Tuning a nanobody against ribosomal silencing factor RsfS

The starting design is a 113-residue nanobody that rests all three CDR loops and part of its framework against RsfS from Calditerrivibrio nitroreducens.

Starting nanobody: QVQLQESGGGLVQAGGSLRLSCAASGNTSYLDDIGWYRQAPGKEREFVAAITSKGITKYADSVKGRFTISRDNAKNTVYLQMNSLKPEDTAVYYCASLLWRYWGQGTQVTVSS

RsfS target: MIEEVLRKIKEKLLEKMAENVVIYKIKEVSSIADYLIICTGNSDTHIKSLADYAEEVCKEQNLTKLKDEGYGISRWVCIDFGSILIHIMGKQEREYYKLESIWGACDKVEV

Predicted complex (target, then binder):
Amino acid sequence: MIEEVLRKIKEKLLEKMAENVVIYKIKEVSSIADYLIICTGNSDTHIKSLADYAEEVCKEQNLTKLKDEGYGISRWVCIDFGSILIHIMGKQEREYYKLESIWGACDKVEV
Amino acid sequence: QVQLQESGGGLVQAGGSLRLSCAASGNTSYLDDIGWYRQAPGKEREFVAAITSKGITKYADSVKGRFTISRDNAKNTVYLQMNSLKPEDTAVYYCASLLWRYWGQGTQVTVSS
């Protein structure tokens, strides 16, 4: 079930010390994905490591990576797994770009 | 891949109007979720308005009732209609793809008193 997949991703990110992990259900407002996961990493190395772990979990759950951006720019990584989009950002970048302003009114998913 | 270009900025008197455009090109996809942000000199970038691929719109409180965001999917373009402009609306306005890290180069809007 998708809730179990989301839980496994969130648990791995938290295990690897991601901060402020939030899941939005965006299906009703966007056609691009069903769920958006956003979290914060402490450094460029940590952000890259979180992205690698997220990809590993998604692969174990039989999700195919369709696209990624920013692996060479380690302050902000975006990974598309089809129904799930994952953003991993530095704290300054997350606050500066304010991407959550759009989805802040969407339902958060508690797993 | 998507490339974004803003246009329509310029100098306008207080109380006037401008329409900004954000055009997407590159791949075969329609525009995704698009937001407008602005940044005045010495200030932090702030959210202005957004429109999702399903047409849901959102506005910052400071622009509600004055600005209207819309999209024309046939032209791969998002518009920001700015009415009743005030000097505090002076800024560089950026459009951004909210799902893919893409930002435009910005267009200057200057509102004189």

Numbering is sequential along each chain, with no antibody scheme, and residues belong to the binder unless marked as the target's. CDR2 follows the target's K27 to S31 loop, CDR3 lies across strands bearing target E69, W76 and L85, and the framework meets the target's largely helical Y96 to I102 stretch. All structures and binding outcomes here are computed predictions, untested by experiment. Each round mutates the parent, the best design so far.

1. What do S29L, L98G and L99F do to binding? Predicted binding holds steady, and the parent stays. G98 gives up leucine's packing against target I102 and W103 but makes a backbone hydrogen bond to target H87. F99 keeps target I32 and L85 while exchanging target W103 for D80, and position 29 has no lasting contact. Gains and losses may cancel.

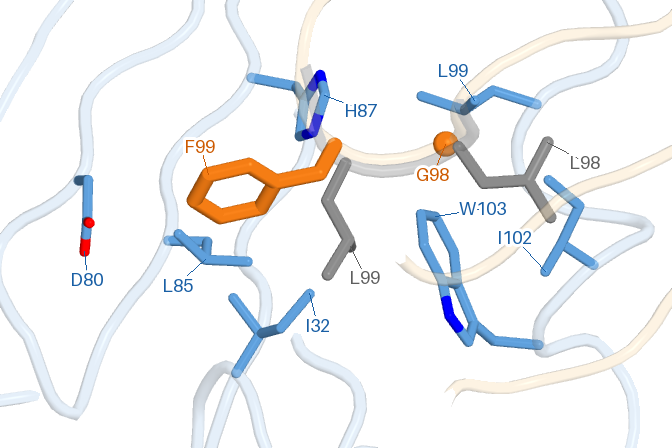
L99F and L98G near target I32, L85 and H87, with old side chains gray, new ones orange and target residues blue. Dashes in these pictures mark polar contacts in a single prediction; the text goes by what most predictions agree on, which may be fewer bonds.

2. How would D33S, A50W and I56L change engagement with the target? They leave modelled engagement about the same and are not kept. S33 loses aspartate's hydrogen bond to target S30, though D32 picks one up, perhaps compensating. W50 and L56 meet target I102 and V29 respectively, just as their predecessors do.

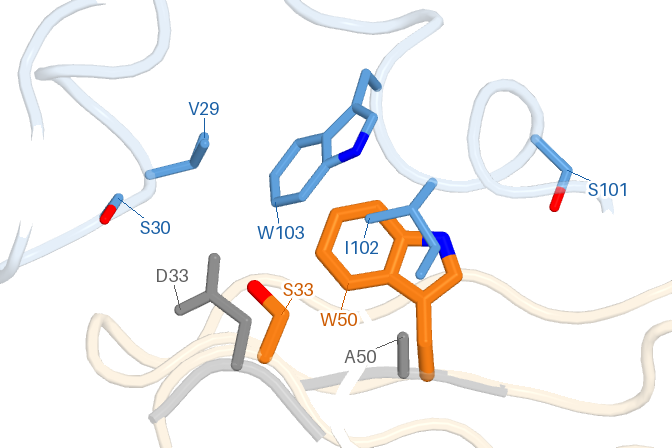
D33S and A50W beside target V29, S30 and I102.

3. Do I34V, K54A and L98G sacrifice binding strength? Yes, predicted strength falls sharply. The variant cannot be placed reliably, so its contacts are unknown. In the parent, K54 hydrogen-bonds to the target's K27 backbone and lies along target V29, S30 and S31. Alanine lacks that reach, which may contribute.

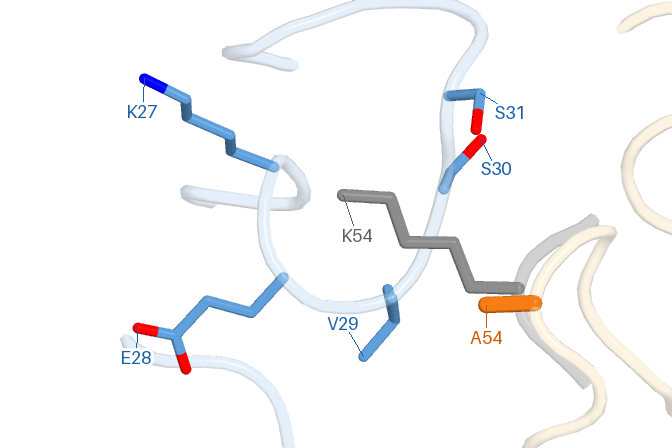
K54A, overlaid on the parent's pose, beside target K27 to S31.

4. What do K54A, L98G and L99P do to binding? They weaken predicted binding. A54 lets go of the target loop, and G98 loses target I102 and W103 with no steady replacement. P99 retains target L85 and bonds through its backbone to target H87, but leaves target I32 and W103. The smaller side chains probably surrender too much packing.

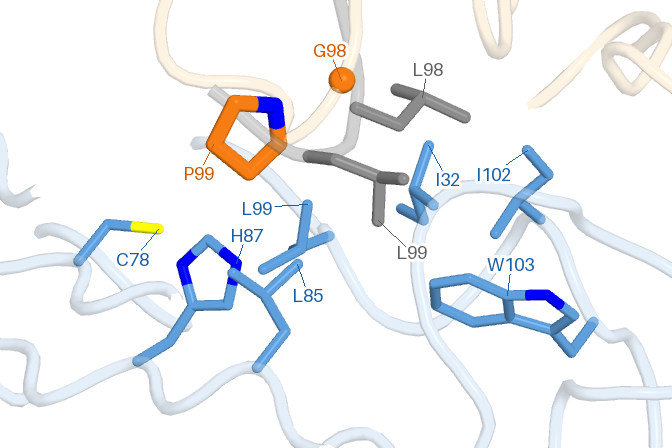
L99P and L98G near target I32, L85, H87 and W103.

5. How would K54G, K58Y and R101G change engagement? They greatly weaken computed engagement, leaving no trustworthy pose. In the parent, K54 holds the target loop, K58 meets target I102, and R101 rests on target E69 and W76. The glycines remove contacting side chains and may also loosen their loops.

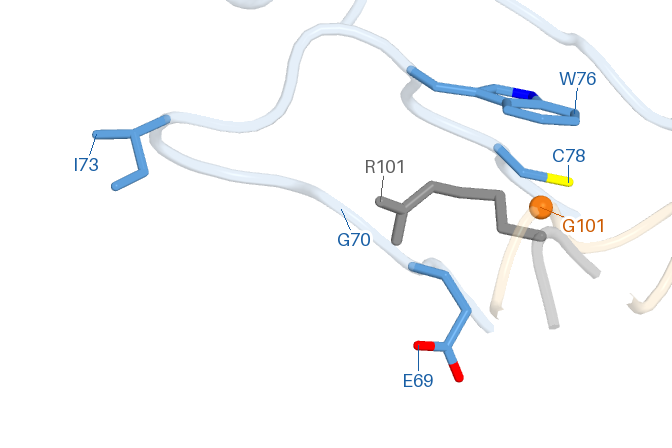
R101G beside target E69, W76 and C78.

6. Do L31N, I56V and L98G sacrifice binding strength? No, predicted strength improves, and this becomes the parent. N31 grazes target S31 and I32, where leucine has no steady contact, and V56 keeps target V29. G98 trades side-chain packing for a backbone hydrogen bond to target H87, while D33 gains a bond to target W103 and S53 to target S30. Glycine may let these polar groups settle closer, but the same bonds appear in round 1 without a net gain, so it cannot take sole credit.

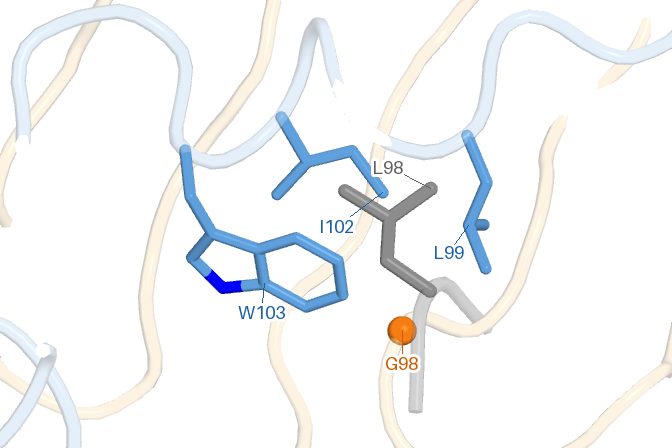
L98G beside target L99, I102 and W103.

7. What do Y30S, I34V and L99F do to binding? They weaken predicted binding severely. Position 30 still has no steady partner, and position 34 still only brushes target I102. F99 keeps leucine's contacts with target I32 and L85 and adds target D80. These small differences do not explain so large a drop.

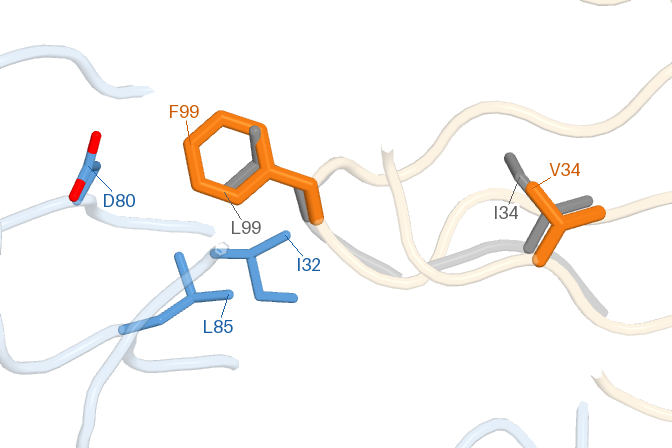
L99F and I34V with target I32, D80 and L85.

8. How would D32E, S53V and Y102R change engagement? Modelled engagement is far weaker. V53 has no hydroxyl and loses serine's hydrogen bonds to target S30 and S31. R102 replaces tyrosine's hydrogen bond and packing at target E69 with a salt bridge, but brings its positive charge near target K67. Both changes plausibly hurt, while E32 remains at the fringe of target I32.

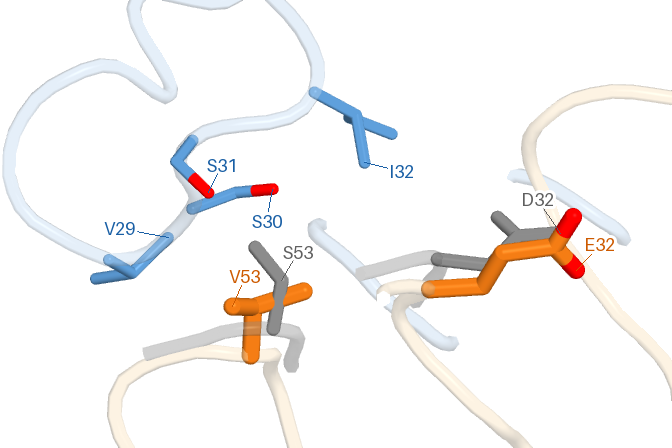
S53V and D32E along target V29 to I32.

9. Do N31Y, K58N and L99F sacrifice binding strength? Yes, predicted strength drops. Y31 loses a light touch on target S31 and I32, while N58 preserves lysine's hydrogen bond to the target's S101 backbone. F99 again reaches target D80. A nonpolar ring may suit that acidic neighbor poorly, although round 1 shows it can be tolerated in other company.

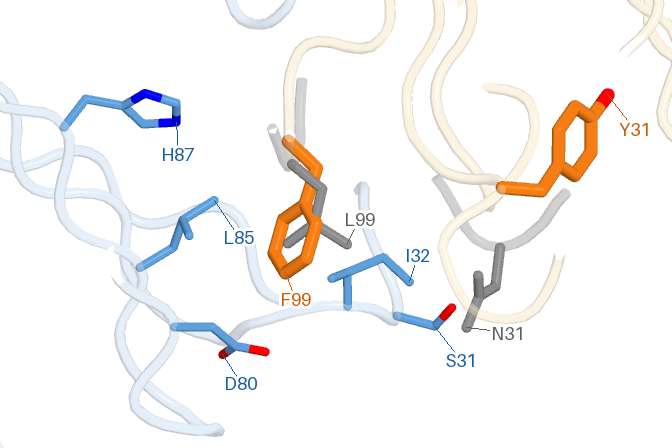
L99F and N31Y near target S31, I32, D80 and L85.

10. What do N31I, T52L and K58N do to binding? They strengthen predicted binding and are carried forward as the new parent. L52 gives up threonine's hydrogen bond to the target's V29 backbone but extends its packing from target V29 to I102 and W103. Y37 also gains a bond to the target's L99 backbone. Since I31 and N58 keep their predecessors' contacts, covering that hydrophobic patch is the likeliest explanation, though T52L is not tested alone.

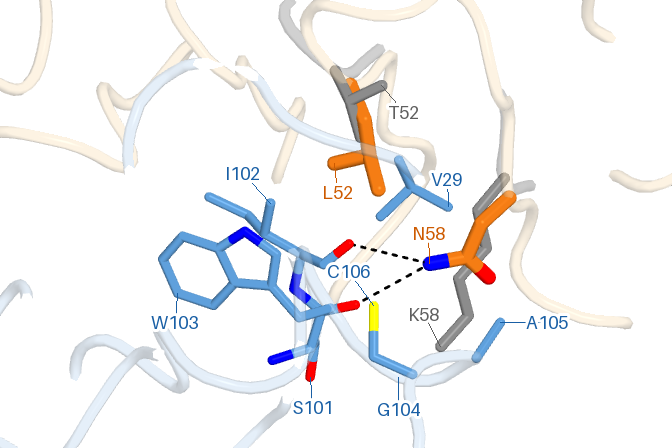
T52L and K58N beside target V29, S101, I102 and W103.

11. How would L52I, K54Q and Y102W change engagement? They weaken expected engagement drastically, and no dependable pose emerges. The mutations put at risk L52's hydrophobic fit, K54's hold on the target loop and Y102's hydrogen bond to target E69. Which matters most cannot be determined.

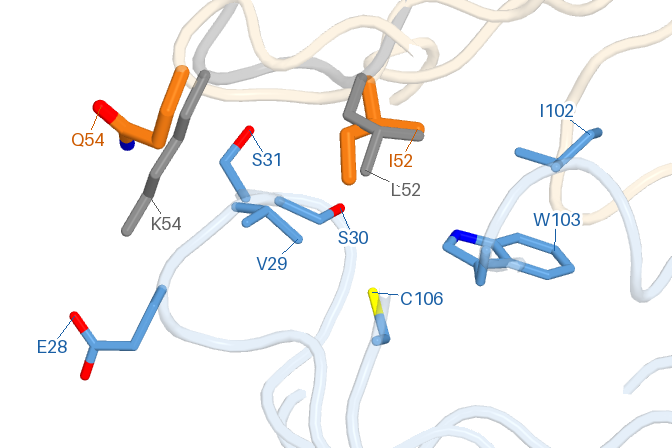
K54Q and L52I, overlaid on the parent's pose, near target V29, S30 and I102.

12. Do I34V, R101Y and Y102S sacrifice binding strength? Yes, computed strength declines. R101 hydrogen-bonds to target S74 and the target's W76 backbone and lies against target E69, W76 and C78, whereas Y101 retains only the packing with target W76. S102 loses target E69, and V34 merely skims target I102. The thinner coverage of the target's strands probably accounts for the loss.

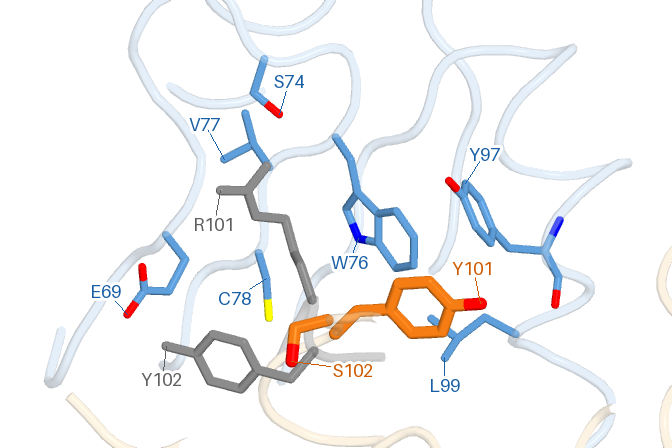
R101Y and Y102S near target E69, S74, W76 and C78.

13. What do S97T, G98I and L99Y do to binding? Predicted binding becomes much weaker. I98 gains packing against target I32, L85 and W103 but forfeits the backbone bond to target H87. Y99 keeps target L85, shifts from target I32 to C78 and bonds to target D80, while T97 loses only faint contacts. Y37's bond to the target's L99 backbone also goes, suggesting that the added bulk disturbs the wider fit.

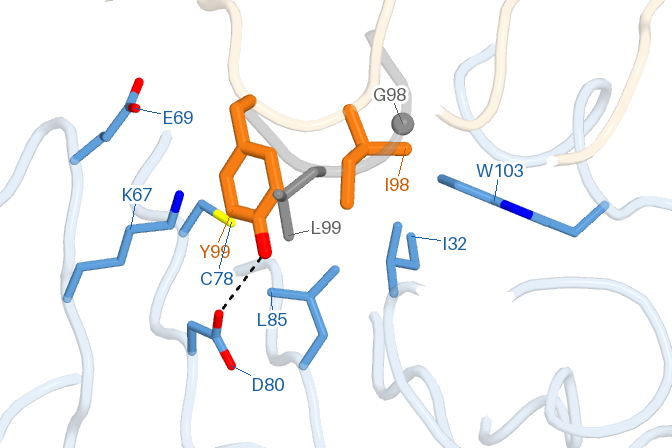
L99Y and G98I among target I32, C78, D80, L85 and W103.

14. How would L52F, S53T and S97N change engagement? Modelled engagement is essentially unchanged, so the parent stays. F52 covers the same hydrophobic patch as leucine. T53 loses the bond to target S30 but still bonds to target S31 and adds packing against target I32, while N97 remains peripheral. Preserving each side chain's chemical character may be why the set is tolerated.

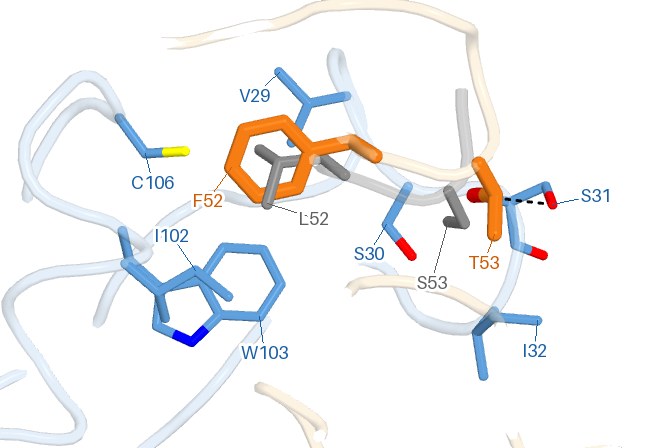
S53T and L52F beside target V29, S31, I32, I102 and W103.

15. Do D32K, L52I and S53R sacrifice binding strength? Yes, the predicted loss is large, and the binder's placement is too uncertain to read contacts. K32 reverses a charge at the interface edge, I52 reshapes the side chain facing the hydrophobic patch, and R53 puts a long cation where serine bonds to target S30 and S31. Crowding of that loop is one possible cause.

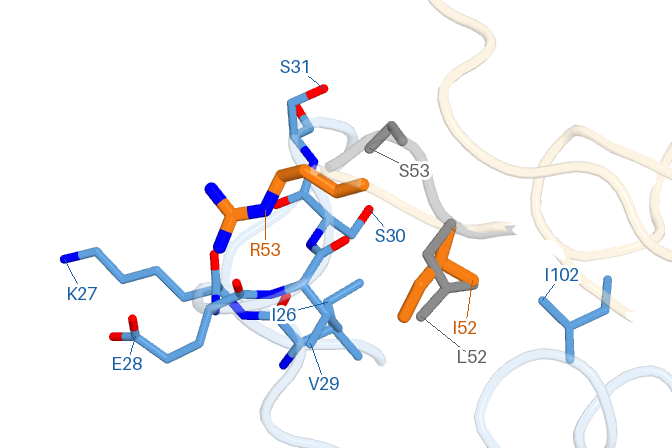
S53R and L52I, overlaid on the parent's pose, near target V29, S30 and S31.

16. What do D32A, D33I and A96W do to binding? They weaken predicted binding greatly. I33 touches target S30 and W103 but cannot make aspartate's hydrogen bonds to them, and position 32 stays marginal. W96 presses against target L99 and I102, where alanine only brushes the latter. Meanwhile L52 loses target I102 and W103, so the large ring may displace existing packing.

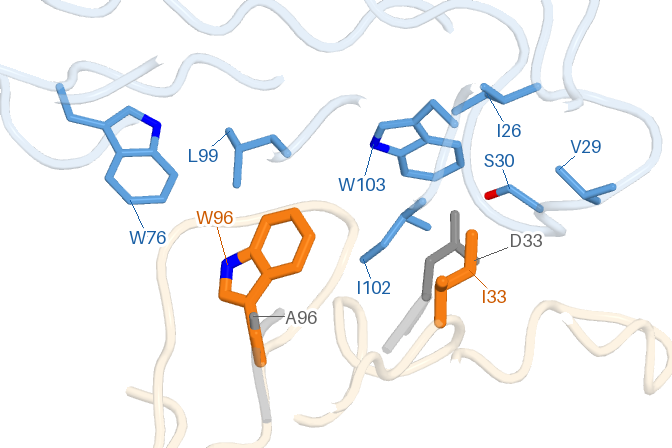
D33I and A96W near target S30, L99, I102 and W103.

The best design overall comes from round 10. It carries L31I, T52L, I56V, K58N and L98G, has a confidently modelled interface, and is predicted to bind far better than the start.

Final nanobody: QVQLQESGGGLVQAGGSLRLSCAASGNTSYIDDIGWYRQAPGKEREFVAAILSKGVTNYADSVKGRFTISRDNAKNTVYLQMNSLKPEDTAVYYCASGLWRYWGQGTQVTVSS

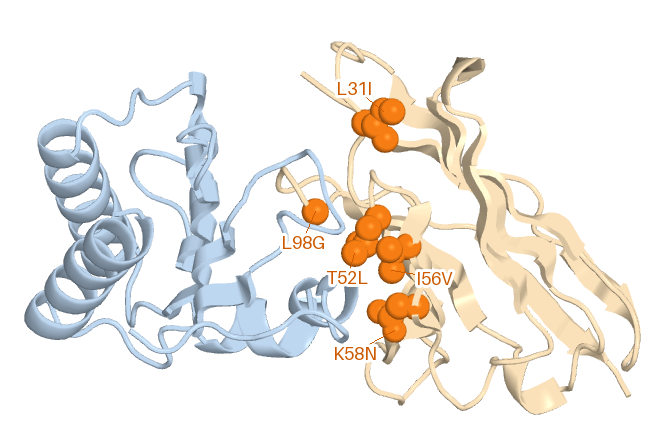
The whole final complex, with the target pale blue, the binder pale orange and side chains that differ from the start as orange spheres.

Because the mutations come in groups, the target's preferences are inferences. The predictions favor leucine, or perhaps phenylalanine, at 52 over target V29, I102 and W103, with an aliphatic residue at 56. Along the target's K27 to I32 loop they favor hydrogen-bonding partners: D33, a small hydroxyl side chain at 53, and K54. In CDR3 they favor G98 with its backbone bond to target H87, L99 against target I32 and L85, and the large W100, R101 and Y102 around target E69. Framework Y37, Q39, E44 and R45, never varied, complete the interface around target Y96 and K98.

The predictions disfavor every combination that replaces K54, R101 or Y102, or that includes I34V or L52I. They also argue against valine or arginine at 53, isoleucine at 33, and added bulk at 96 or 98, where new packing comes at the expense of existing hydrogen bonds.